# Designing a minibinder against a streptococcal acetyltransferase

Our target is [ribosomal protein bS18]-alanine N-acetyltransferase from Streptococcus.

Target sequence: MTTSNGSRLTAELVFDILNQVYETSPWSMAQIEADMAREDTIYYGVADKDWVGFLALQELAGELEITQIAVLPAHQGQGHASRLMQFLDDRIEPIFLEVRASNAPAIALYQKHKFQKVGCRRAYYHNPIEDALLMMREGRKENE

Starting binder: MTVAELLEEFGEEYAKISTKDEEARKAAEAKYKQKLMDEFGIESGEAQHQVFLAKKEVYRAKGLLPPPRHH

In silico complex, binder last:
Amino acid sequence: MTTSNGSRLTAELVFDILNQVYETSPWSMAQIEADMAREDTIYYGVADKDWVGFLALQELAGELEITQIAVLPAHQGQGHASRLMQFLDDRIEPIFLEVRASNAPAIALYQKHKFQKVGCRRAYYHNPIEDALLMMREGRKENE
Amino acid sequence: MTVAELLEEFGEEYAKISTKDEEARKAAEAKYKQKLMDEFGIESGEAQHQVFLAKKEVYRAKGLLPPPRHH
């Protein structure tokens, strides 16, 4: 996947985005590099001249998991996260994710894209300790 | 029996199924989803998510997924 000037989304760019979105990136550079190199992961990017956001997808035995989605703070509120979610429109598999219960903007984004709350895991996150909402987008048959 | 014990039972059964045997994998997944719903009254989406998380742990134990991420 490339920008209009031919740049490719790299592990360094993913790491930089995560460091700007979080106080400390939840994944190390080595973890990102290894994850992007796997045959069962897919990284989608969105650009506004340069890369401004990404979505990481894990395939697992006929089901999918969103493992990361992030947009640079200066580029948030401009529809980039929705554009990332739209890459999943062609997928028919059930898709799962976990999200901090307090993250209302992310929850609203997921609900807009057909994800539903399906459960909760208490004290799942740390620093600070917080519950996770479990969300799922239902699978569908081929041809919709 | 508890939900955790049922999911452990699923994990033990699932671990014995070849990753290339899609039909057997799907059958085990559907069986345990239904058991969660029938025995504990768990809603369909939550049951499916619980089975997915247990399946993920089986793959991780086999070295087919990366180590757990920081939480």

All the structures and binding effects we discuss are predicted by computation, and none is measured in a laboratory.

## The third helix and the target's strands

We begin with Leu53Val and Lys56His, in the binder's third helix, and predicted binding is greatly reduced. In the starting design, Leu53 rests against target Arg121, while Lys56 touches target Leu60 and forms a salt bridge with target Glu65. Valine is shorter than leucine and histidine is mostly uncharged, so both interactions may suffer, though the new complex cannot be modelled reliably.

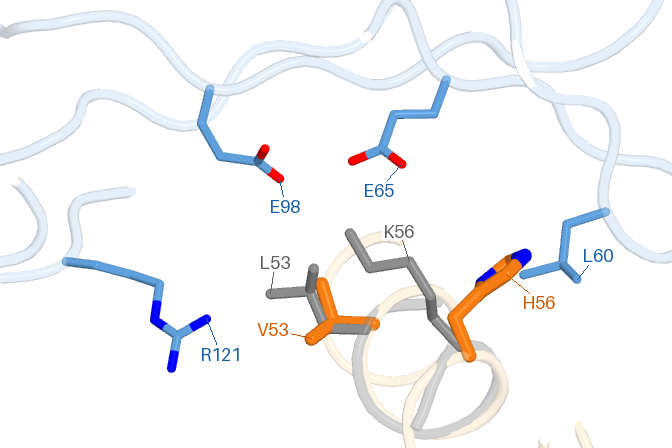
Lys56His and Leu53Val overlaid on the earlier pose near target Leu60, Glu65 and Arg121, with old side chains gray, new ones orange and target residues blue. The close-ups each come from a single predicted structure, whose polar contacts are dashed; the text goes by what most predictions agree on, which may be fewer bonds.

Back on the starting binder, we try His49Tyr and Phe52Ile in the same helix. This is expected to be a weaker binder. Tyr49 keeps the histidine's contacts with target Phe96, Val118 and Leu134, adding target Met136 and a hydrogen bond to target Glu98. Ile52, however, gives up the phenylalanine's contacts with target Leu60 and Glu65, and binder residues 46, 48 and 55 also lose interactions. Those losses plausibly outweigh the gains.

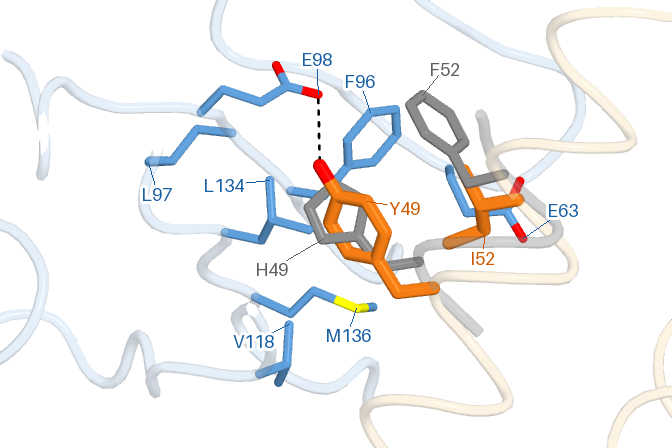
His49Tyr and Phe52Ile beside target Glu63, Phe96, Glu98 and Met136.

With His49Trp and Lys56Tyr, predicted binding is sharply reduced, and no dependable placement emerges. Tryptophan may be too large for the histidine's place among target Phe96, Val118 and Leu134. Tyrosine, meanwhile, cannot supply the positive charge that pairs with target Glu65.

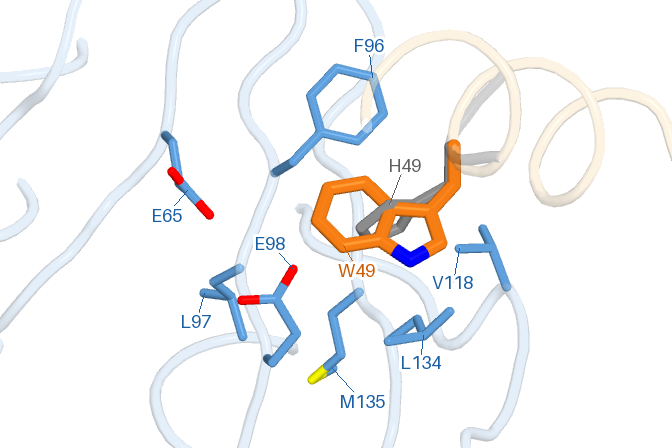
His49Trp overlaid on the earlier pose, among target Phe96, Val118 and Leu134.

Next come Glu46Phe and Lys55Phe, both in the third helix, and we expect a much weaker binder. Originally, Glu46 touches target Val118, while Lys55 forms a hydrogen bond to the backbone of target Ala61 and a salt bridge with target Glu63. The new arrangement is uncertain, but a phenyl ring can make neither of lysine's polar interactions.

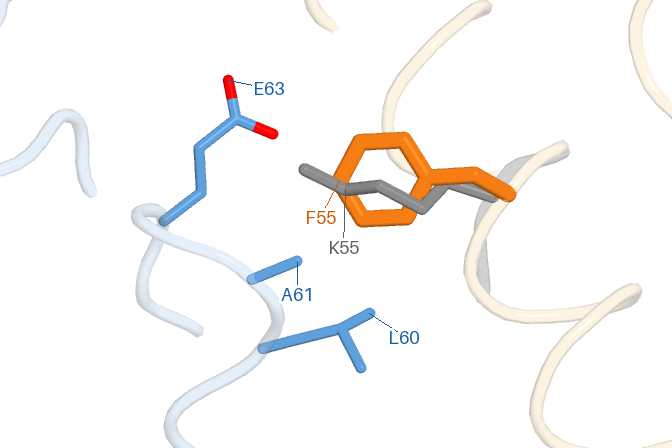
Lys55Phe overlaid on the earlier pose, beside target Leu60, Ala61 and Glu63.

Now take Glu46Trp with Pro66Gly, in the loop that ends the binder. Predicted binding is essentially unchanged. Trp46 keeps the contact with target Val118 and extends to Gly119 beside it, while binder position 66 only grazes target Arg38 either way. There seems to be room for a large ring at 46, but the starting binder remains the best design so far.

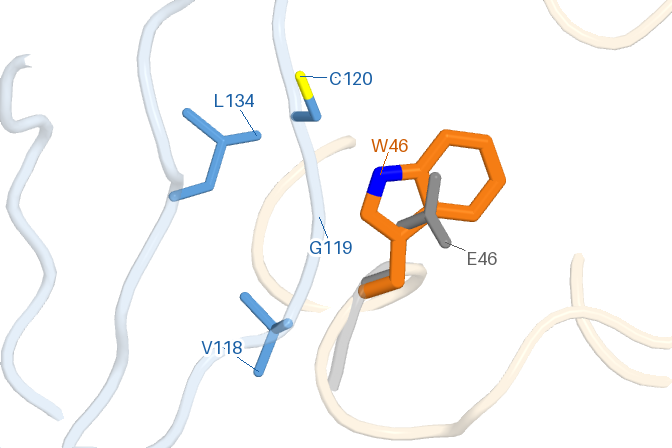
Glu46Trp near target Val118, Gly119, Cys120 and Leu134.

## Around target Leu60, Ala61 and Arg121

Arg25Trp, in the second helix, comes with Leu64Glu, in the terminal loop. Predicted binding is greatly reduced. Trp25 still meets target Ala61 and adds target Gly62, and the binder's backbone at 64 still hydrogen bonds to target Arg38. Binder Glu46 does lose its contact with target Val118, but these small shifts do not explain so large a drop.

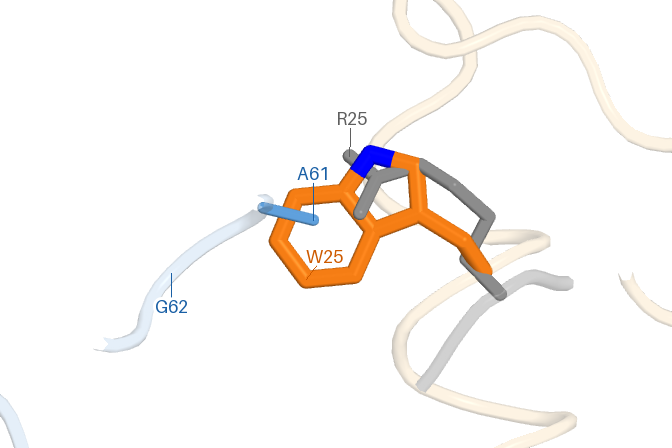
Arg25Trp beside target Ala61 and Gly62.

What about Leu53Ile and Lys55Ile? This design is expected to be a far weaker binder, and its position on the target is unresolved. Isoleucine cannot reproduce the bonds from Lys55 to target Ala61 and Glu63. It also branches close to the backbone, which suits a helix less well and could alter how position 53 meets target Arg121.

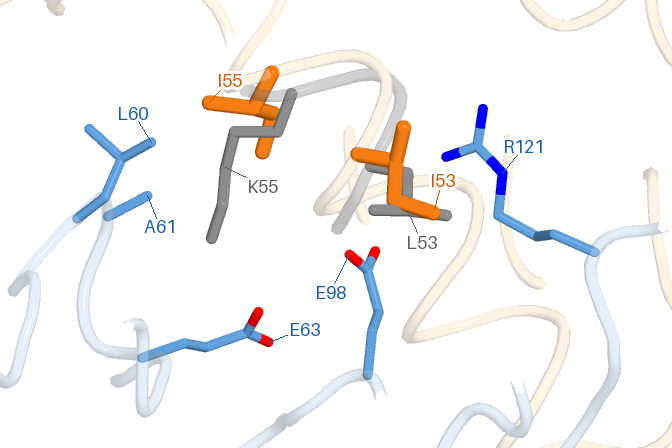
Lys55Ile and Leu53Ile with target Leu60, Ala61, Glu63 and Arg121.

Leu53Phe and Tyr59Asn, again in the third helix, leave predicted binding much reduced. With no trustworthy model of this complex, we reason from the old contacts. A rigid ring may fit against target Arg121 less well than leucine does, and a small, polar asparagine probably cannot cover target Leu60 as Tyr59 does.

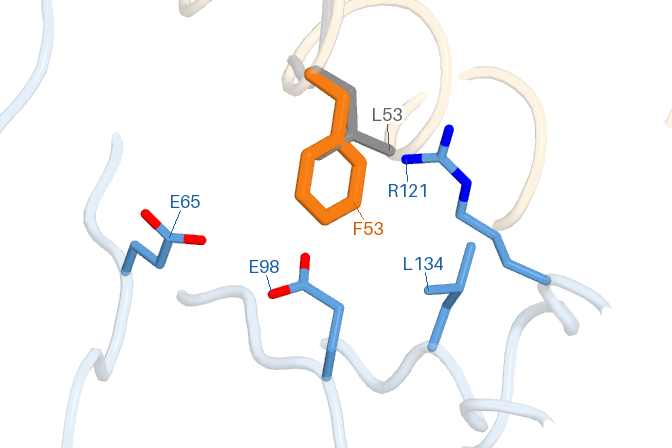
Leu53Phe overlaid on the earlier pose, near target Glu65, Glu98 and Arg121.

## The surface around target Phe96 and Val118

Pair His49Ile with the loop replacement Leu65Gln, and we expect a much weaker binder. Where it would sit is unclear. Isoleucine removes the flat ring facing target Phe96, while glutamine puts a polar group where binder Leu65 lies against target Gln58 and Leu60. Either change could cost packing.

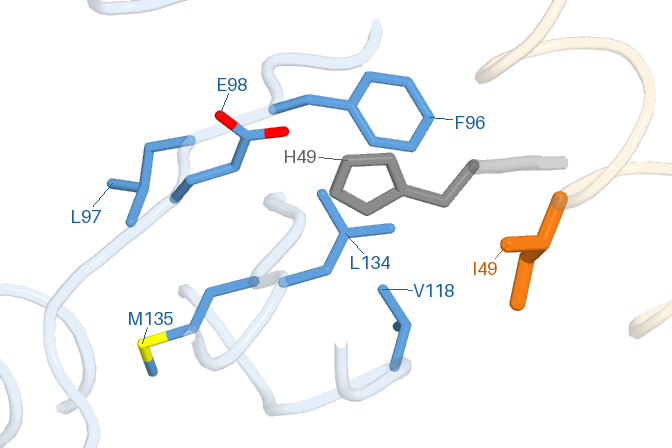
His49Ile among target Phe96, Val118 and Leu134.

For Gly45Gln and Phe52Leu, both in the third helix, predicted binding is greatly reduced, with no convincing bound structure. Gly45 only brushes target Val118 and Met136, and adding a side chain might crowd them. Phe52 spans target Leu60, Glu63, Glu65 and Phe96, a surface that leucine may be too small to cover.

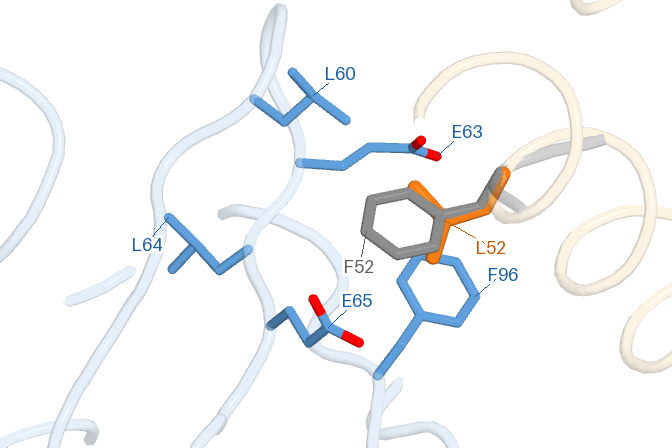
Phe52Leu overlaid on the earlier pose, facing target Leu60, Glu63, Glu65 and Phe96.

Glu46Lys and Gln48Phe, early in that helix, give what is expected to be a far weaker binder. The original Gln48 hydrogen bonds to target Glu63 and lies against target Phe96 and Met136. Phenylalanine adds bulk and cannot make that bond, while lysine reverses the charge beside target Val118. The model is too uncertain to show what either new side chain does.

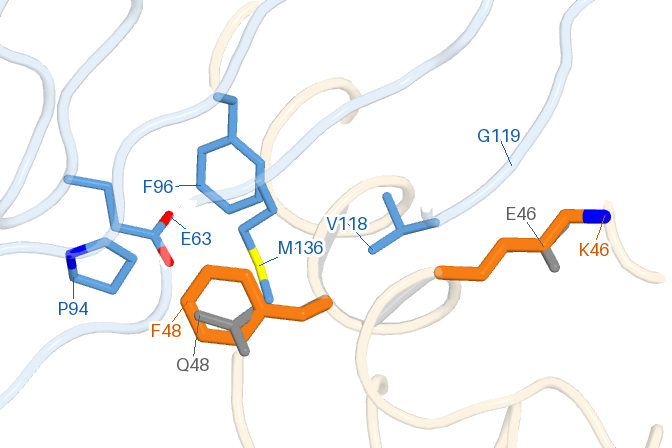
Gln48Phe and Glu46Lys overlaid on the earlier pose, near target Glu63, Phe96, Val118 and Met136.

Now Glu46Lys comes with His49Phe, and predicted binding is greatly improved. Phe49 retains the histidine's contacts with target Phe96, Val118 and Leu134, and also reaches target Leu97 and Met135. Lys46 hardly meets target Val118, and binder Gln48 loses its hydrogen bond to target Glu63. A nonpolar ring on this largely hydrophobic patch is a plausible explanation, although neither replacement is tested alone. We carry both forward as the best design so far.

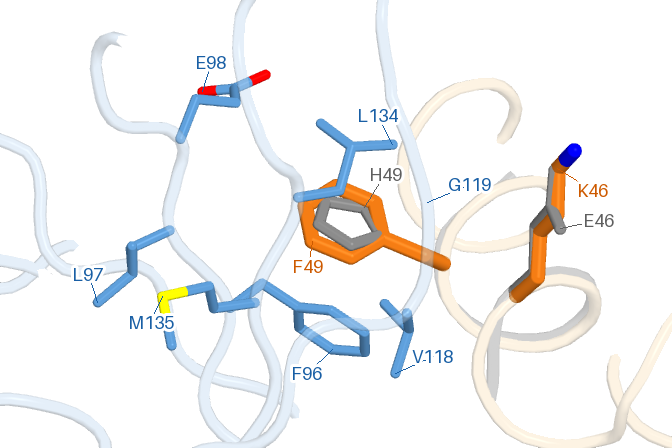
His49Phe and Glu46Lys with target Phe96, Leu97, Val118, Leu134 and Met135.

On that background we make Arg25His and Phe52Ala. Predicted binding is sharply reduced, and the binder cannot be placed with any assurance. Alanine leaves only a methyl group where a ring lay between target Leu60 and Phe96, probably opening a gap. The shorter histidine may also lose the arginine's contact with target Ala61.

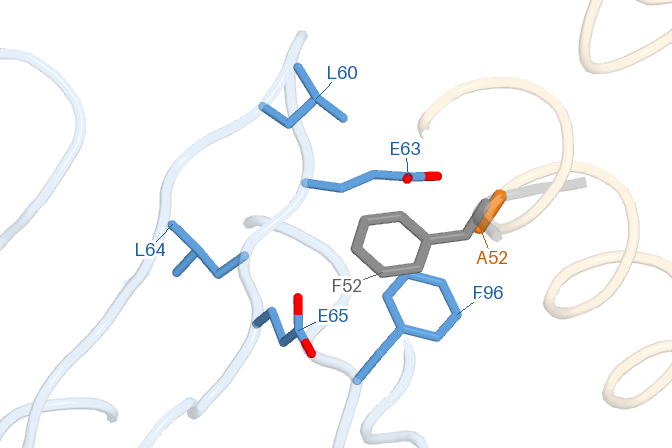
Phe52Ala opposite target Leu60, Glu63, Glu65 and Phe96.

Next are Ile17Val, in a binder loop, and Lys46Tyr. This is expected to be a stronger binder. Position 17 has no consistent contact with the target before or after. Where lysine only skimmed target Val118, Tyr46 lies across target Val118, Gly119 and Leu134, and binder Phe49 now touches target Glu98 too. The wider packing may explain the gain, though we cannot exclude an indirect effect of Val17. Both replacements join the best design so far.

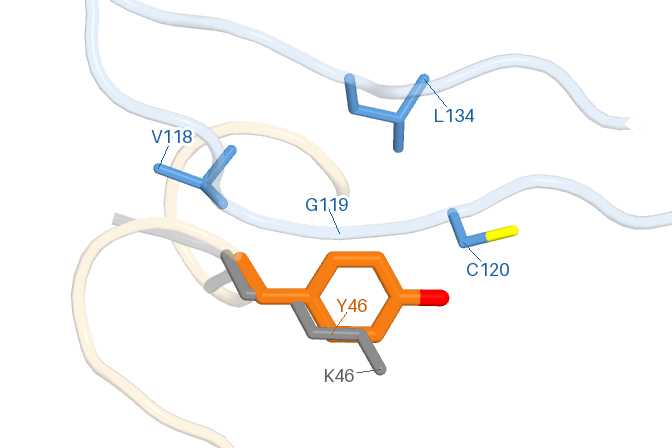
Lys46Tyr beside target Val118, Gly119 and Leu134.

## The strands bearing target Leu60 and Glu65

With Lys56Val and Leu65Gly added, predicted binding is greatly reduced. Val56 still touches target Leu60 but loses the salt bridge to target Glu65. Binder Gly65 makes a backbone hydrogen bond to target Arg38, but leucine's packing against target Gln58 and Leu60 is gone. Nearby, binder Pro66 meets target Gln58, and binder Arg69 leaves target Trp27 for salt bridges with target Glu65 and Glu98. These new contacts apparently fail to compensate.

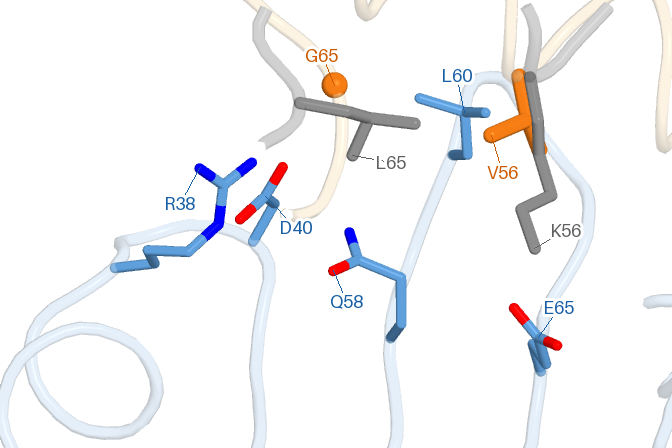
Leu65Gly and Lys56Val near target Arg38, Gln58, Leu60 and Glu65.

Consider Phe52Trp with Tyr59Phe. Predicted binding is about unchanged, and we keep neither replacement. Trp52 holds the phenylalanine's contacts and adds target Leu64, while Phe59 covers target Leu60 and Ala61 just as tyrosine does. This suggests that both positions accept another aromatic ring, and that the hydroxyl at 59 matters little.

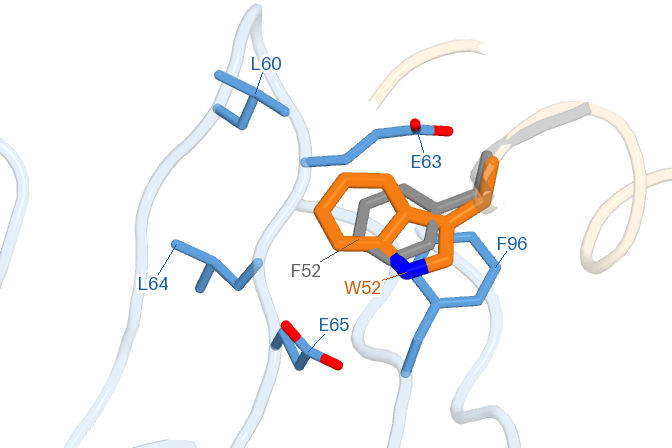
Phe52Trp against target Leu60, Glu63, Leu64, Glu65 and Phe96.

With Phe52Val and Leu53Val, we expect a much weaker binder. Val52 reaches only target Phe96, losing target Leu60, Glu63 and Glu65, and Val53 scarcely reaches target Arg121. Binder Phe49 and Lys55 lose contacts as well, so shrinking the middle of this helical face seems to loosen its neighbours.

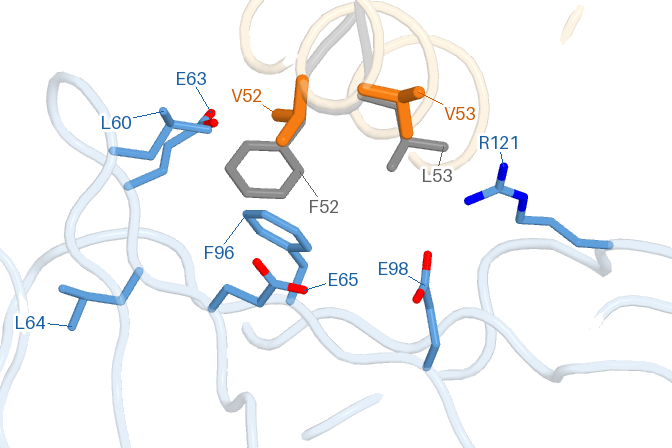
Phe52Val and Leu53Val with target Leu60, Glu65, Phe96 and Arg121.

## The whole interface

The best design overall carries Ile17Val, Glu46Tyr and His49Phe, and is expected to be a much stronger binder than the one we started with.

Its sequence: MTVAELLEEFGEEYAKVSTKDEEARKAAEAKYKQKLMDEFGIESGYAQFQVFLAKKEVYRAKGLLPPPRHH

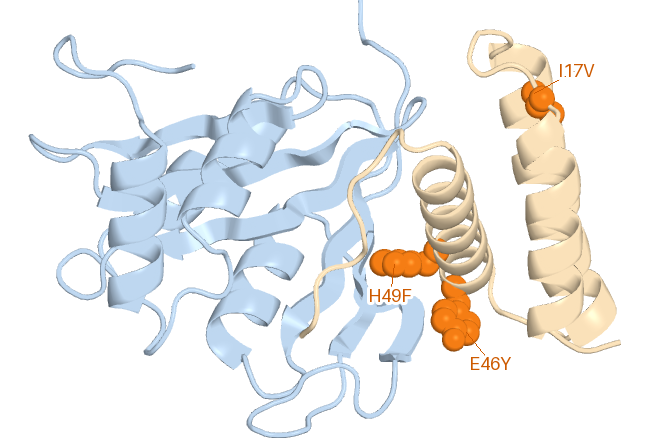
The final complex, with the target pale blue, the binder pale orange and side chains that differ from the start as orange spheres.

So what does this target want? The predictions favor a helix that lays aromatic rings across its strands. Binder Phe49 covers the patch around target Phe96 and Leu134, with binder Tyr46 alongside on target Val118 and Gly119. Position 52 appears to need a large ring, phenylalanine or tryptophan, and position 59 takes tyrosine or phenylalanine against target Leu60.

Around those rings, the predictions favor keeping binder Lys55 and Lys56, paired with target Glu63 and Glu65. They also favor leucine at binder position 53, against target Arg121, and at 65, against target Gln58 and Leu60.

They argue against shrinking position 52, removing either lysine, exchanging those leucines, or putting tyrosine, tryptophan or isoleucine at 49. Because the replacements always come in pairs, each preference is an inference. Still, the designs with improved predicted binding extend the aromatic packing while keeping both lysine salt bridges in place.